The target was a tRNA-binding domain protein from Eubacteriales. Its site was a patch of strands and loops where lysines and an arginine lay among hydrophobic side chains and exposed backbone.

Target sequence: MIQEIDELLTSDKIIVGEIIATEKHPDAEKLTICTVNVGQEEPLQIVCGAKNVAPNLKVPVALHGAKLPGGKKIKKGKLRGVLSNGMICAQDELGFERDIEGIWVLDSGMEIGKPVPYKELPREEDAE

The starting binder was an antibody Fv: VH: QITLKESGPTLVKPTQTLTLTCTFSGFIFDGETDQLSWIRQPPGKALEWLASIYYDDKTDNNPSLKSRLTVTKDTSKNQVVLTMTNMDPVDTATYYCARSEDTSSMYSTLHIWGQGTLVTVSS VL: DIQMTQSPSSLSTSVGDRVTITCRASQDIDDFLAWYQQKPGKAPKLLIYAADDLESGVASRFSGSGSGTDFTFTISSLQPEDVATYFCQQLLINVPTFGQGTKLEIK

Target and binder were modelled together, so every structure and outcome here was computed rather than measured. Numbering is sequential along each chain, and residues not marked heavy-chain or light-chain belong to the target. Each mutant was made from the baseline, the best design so far, and compared with it.

Heavy-chain D102E, in CDR-H3, came out level with the starting design in the prediction. The aspartate had only grazed K72, and the glutamate found no steady partner, while heavy-chain M106 lost its packing on L79. Extending the acid by one methylene brought no evident benefit, and the edit was not kept.

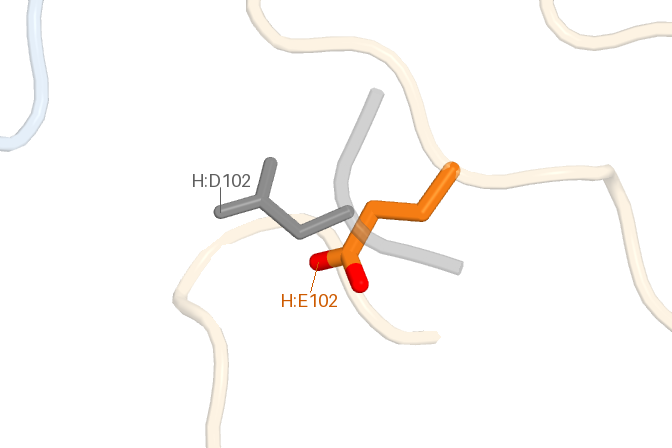
Heavy-chain D102E is shown with the old side chain in gray and the new one in orange, with no target residue, otherwise blue, near enough to draw. Here and below, any dashes link polar atoms that lie close in one sampled model; some don't hold up in repeat predictions, and the text doesn't count them.

Heavy-chain K58F, in CDR-H2, also left the prediction about where it was. The lysine had rested against D27 and hydrogen-bonded to its backbone. Phenylalanine could not make that bond but packed against both D27 and R80, perhaps an even trade. Heavy-chain M106 again came off L79, and the baseline stood.

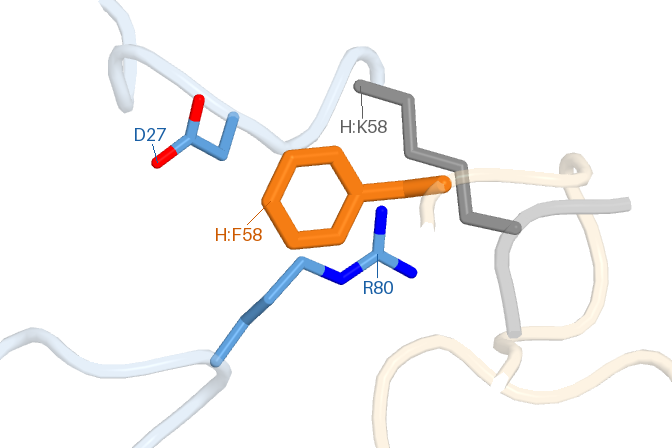
Heavy-chain K58F is shown with target D27 and R80.

With heavy-chain S105T, in CDR-H3, the mutant was predicted neither ahead nor behind. The serine had no steady contact, and the threonine merely brushed K73, K75 and K76. One extra methyl group apparently buried too little surface to matter, so serine stayed.

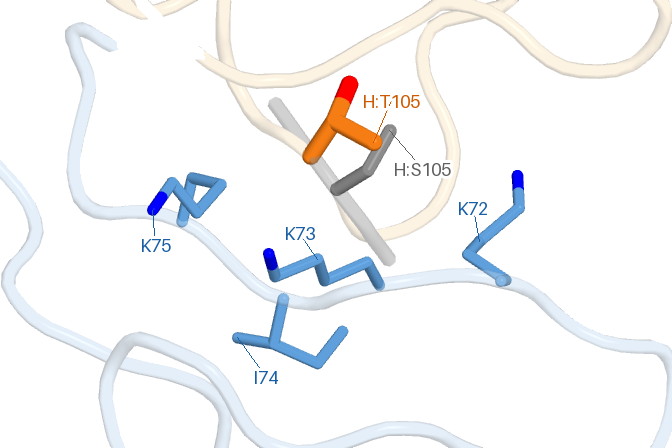
Heavy-chain S105T is shown beside target K72, K73, I74 and K75.

Heavy-chain D60R, in CDR-H2, came out ahead in the prediction. Neither residue held a steady contact with the target, but the pose shifted. In CDR-H3, heavy-chain D102 now lay against L79 and hydrogen-bonded to the backbone of R80, and heavy-chain S104 made a backbone-to-backbone hydrogen bond with K75. Heavy-chain M106 gave up L79.

The gain plausibly came from this reseating of CDR-H3, although the contacts did not explain how the charge reversal brought it about. This mutant became the baseline.

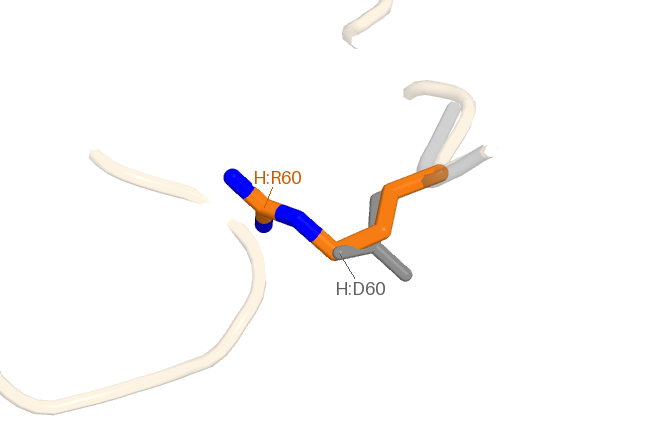
Heavy-chain D60R is shown with the old binder laid onto the new pose and no target residue close enough to draw.

A mutant combining heavy-chain Y54E and K58Q with light-chain L92Y fell far behind in the prediction. In the baseline, heavy-chain Y54 packed against R80. Heavy-chain K58 held D27 through a salt bridge and a hydrogen bond to its backbone, while sitting near the like charge of R80. Light-chain L92, in CDR-L3, used its own backbone to hydrogen-bond to K78. The mutant could not be placed reliably on the target, so its contacts were unknown and this result alone implicated no single edit. All three were dropped.

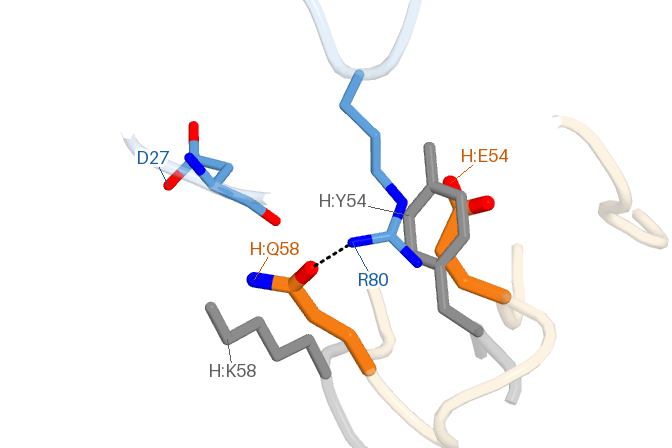
Heavy-chain K58Q and Y54E are shown with target D27 and R80.

Heavy-chain Y54E together with light-chain F32Y and A50E likewise came out far behind in the prediction. Besides the tyrosine on R80, this replaced a CDR-L1 phenylalanine lying over K76 and G77 and a CDR-L2 alanine tucked against K75. Acids might seem natural partners for so basic a surface, yet no trustworthy pose emerged, and the baseline was retained. Suspicion fell on heavy-chain Y54E, which both triple mutants shared, though neither isolated it.

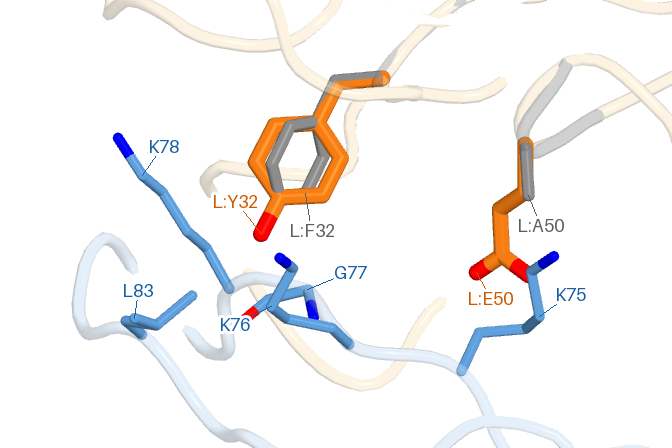
Light-chain F32Y and A50E are shown laid onto the earlier pose, with target K75, K76, G77, K78 and L83.

Heavy-chain K58F, now made on the baseline carrying heavy-chain R60, came out behind in the prediction. The ring still touched D27, but the lysine's salt bridge and hydrogen bond were gone. So were the recently acquired contacts of heavy-chain D102 with L79 and R80, and of heavy-chain S104 with K75. An edit that had been neutral earlier was thus costly here, probably because the shifted pose depended more on the lysine's hold on D27. The lysine stayed.

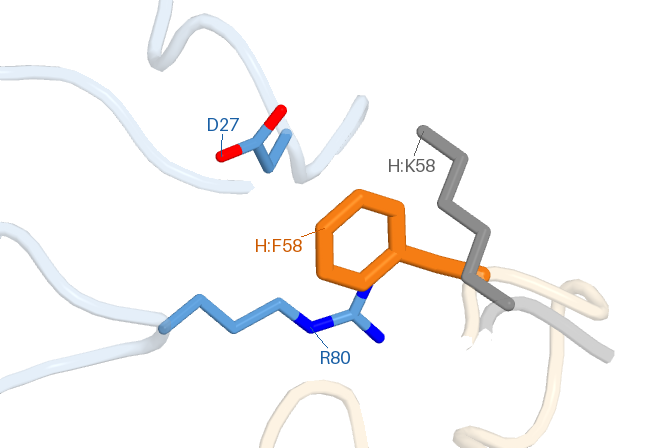
Heavy-chain K58F is shown next to target D27 and R80.

On its own, heavy-chain Y54E put the design far behind in the prediction. The tyrosine's packing on R80 gave way to a complex with no dependable pose, and the edit was discarded. It was therefore enough to account for both triple mutants, although that did not clear their other edits. An aromatic ring offers arginine a broad face to lie against, and an opposite charge was apparently no substitute.

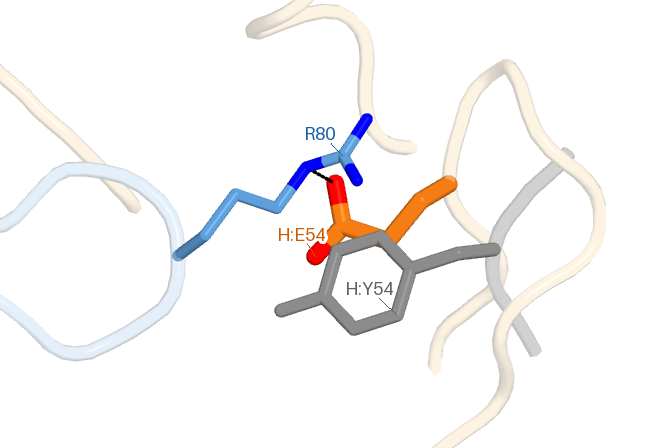
Heavy-chain Y54E is shown with target R80.

Heavy-chain Y54W also landed far behind in the prediction. Tryptophan often stacks well on arginine, but here the model settled on no convincing arrangement with the target. Aromatic character alone was evidently insufficient. Taken with the glutamate result, this suggested that the space beside R80 suited the particular size and shape of tyrosine, or perhaps its hydroxyl, and tyrosine remained.

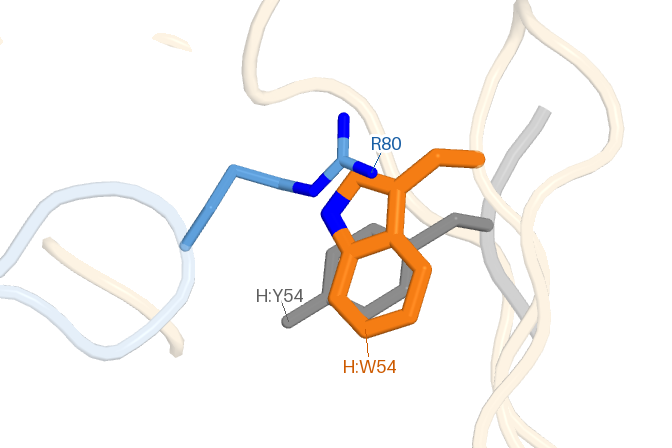
Heavy-chain Y54W is shown with target R80.

Heavy-chain S104T made no appreciable difference to the prediction. The serine had packed against I74 and M87 while pairing its backbone with that of K75. Threonine kept the backbone bond and lost the packing, and heavy-chain Y107 gained a hydrogen bond to the backbone of K76. The main chain seemed to matter more here than the side chain. The edit was not carried forward.

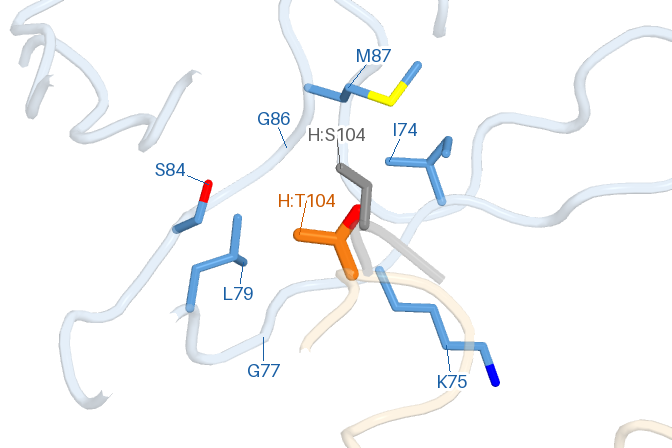
Heavy-chain S104T is shown among target I74, K75, G77, L79, S84, G86 and M87.

Heavy-chain D56Y, in CDR-H2, came out far behind in the prediction. The aspartate had formed a salt bridge with R80, and the tyrosine mutant had no reliable placement. Lost charge, added bulk or both could have been responsible. As at heavy-chain position 54, disturbing a partner of R80 was poorly tolerated, and the baseline was unchanged.

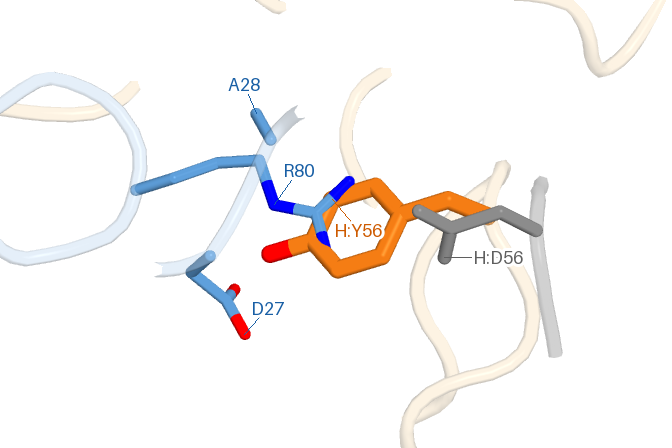
Heavy-chain D56Y is shown laid onto the earlier pose, with target D27, A28 and R80.

Heavy-chain E32D and Y107Q, combined with light-chain D31E, moved the design ahead in the prediction. In CDR-H1, the shorter acid kept its packing on K30 and L31 and the hydrogen bond from its backbone to R80. In CDR-H3, the tyrosine had spread across K75 to L79 and hydrogen-bonded to the backbone of K75, whereas glutamine simply bonded to the backbone of K76. In CDR-L1, the longer acid exchanged a salt bridge with K75 for packing on H64 and K75, plus hydrogen bonds to H64 and the backbone of K76.

Elsewhere, heavy-chain S104 left M87 and gained a hydrogen bond to the backbone of G86, and light-chain D53 settled against K73. The new polar contacts may have outweighed the lost aromatic packing, but no edit could be credited individually. All three entered the baseline.

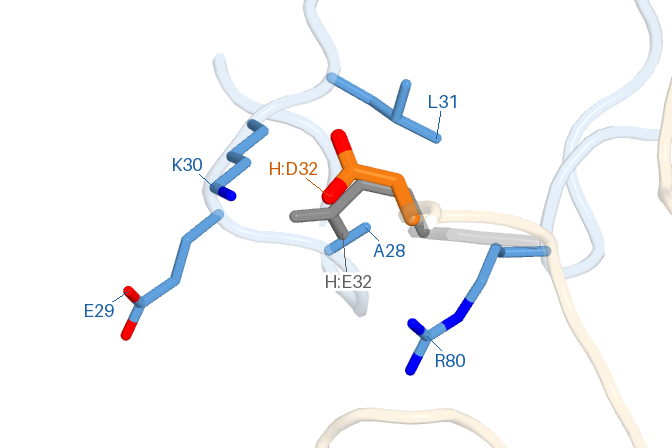
Heavy-chain E32D is shown with target A28, E29, K30, L31 and R80.

Heavy-chain S105I came out ahead of that baseline in the prediction. The serine had by now been resting against K72, and isoleucine kept that contact while reaching I74, although heavy-chain S104 lost its bond to G86. A larger nonpolar side chain suits both an isoleucine and the aliphatic stem of a lysine, which probably explained the gain. The earlier threonine may have been too small or too polar, but it had also been tested before the pose shifted. Isoleucine was carried forward.

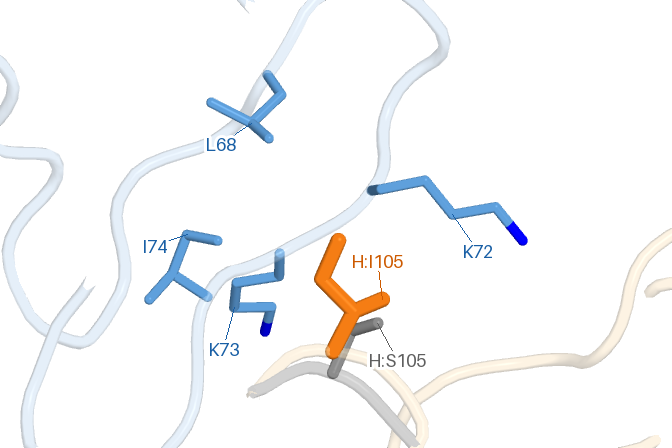
Heavy-chain S105I is shown with target L68, K72, K73 and I74.

For heavy-chain Y55F, in CDR-H2, the prediction was essentially unchanged. The tyrosine had leaned on K30, and the phenylalanine had no persistent contact. The hydroxyl and that packing seemed to contribute little, and the edit was not adopted.

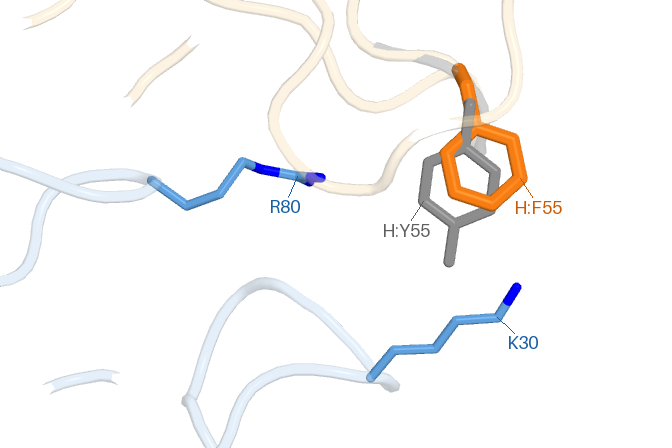
Heavy-chain Y55F is shown with target K30 and R80.

Heavy-chain D32E, D102E and S104P together finished level with the baseline in the prediction. The restored CDR-H1 glutamate kept the aspartate's contacts and added a salt bridge with R80 and a hydrogen bond to the backbone of K30. Heavy-chain E102 held L79 and the R80 backbone as before. The proline preserved the backbone bond with K75, and since proline has no amide hydrogen, its carbonyl was presumably the partner.

Light-chain D30 gained packing on K76, and light-chain E31 picked up packing on H64 and a bond to the K76 backbone, while heavy-chain T33 lost L31. The added contacts did not translate into stronger predicted binding, and the baseline stayed.

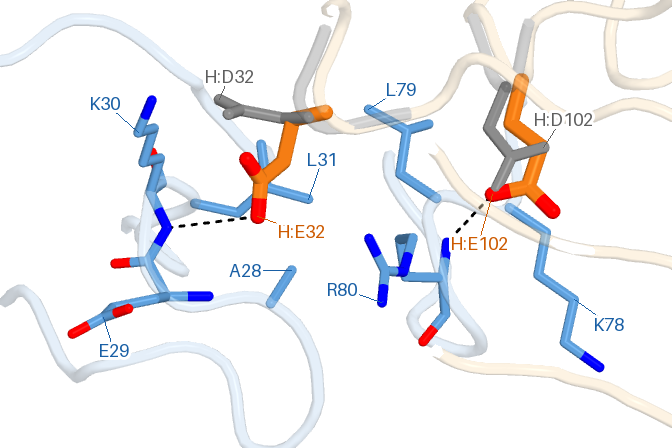
Heavy-chain D32E and D102E are shown with target A28, E29, K30, L31, K78, L79 and R80.

The best design overall carried heavy-chain E32D, D60R, S105I and Y107Q with light-chain D31E. It came out far ahead of the start in the prediction, with a confidently modelled interface.

Final sequence: VH: QITLKESGPTLVKPTQTLTLTCTFSGFIFDGDTDQLSWIRQPPGKALEWLASIYYDDKTRNNPSLKSRLTVTKDTSKNQVVLTMTNMDPVDTATYYCARSEDTSIMQSTLHIWGQGTLVTVSS VL: DIQMTQSPSSLSTSVGDRVTITCRASQDIDEFLAWYQQKPGKAPKLLIYAADDLESGVASRFSGSGSGTDFTFTISSLQPEDVATYFCQQLLINVPTFGQGTKLEIK

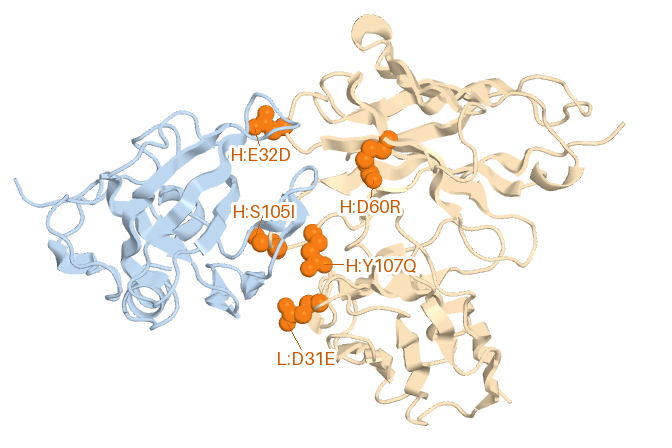
The whole final complex is shown with the target in pale blue, the binder in pale orange and the side chains that differ from the start as orange spheres.

What the predictions favored most clearly was a close fit around R80, with tyrosine at heavy-chain 54 for packing, aspartate at heavy-chain 56 for the salt bridge, and lysine at heavy-chain 58 holding nearby D27. In CDR-H3, they favored hydrogen bonds to the target's backbone from heavy-chain 102, 104 and 107, and a hydrophobic side chain at heavy-chain 105 reaching I74. Arginine at heavy-chain 60 helped, apparently indirectly. In the best model, heavy-chain D32 and T33 covered L31, acids at light-chain 30, 52 and 53 paired with the lysines K73, K75 and K76, light-chain E31 reached H64, and light-chain F32 lay over K76, G77 and L83, though none of these was tested alone.

Conservative edits at heavy-chain 55, 102 and 104 were tolerated without gain. The predictions argued against glutamate or tryptophan at heavy-chain 54, tyrosine at heavy-chain 56, and phenylalanine at heavy-chain 58 once the lysine there had formed its salt bridge with D27.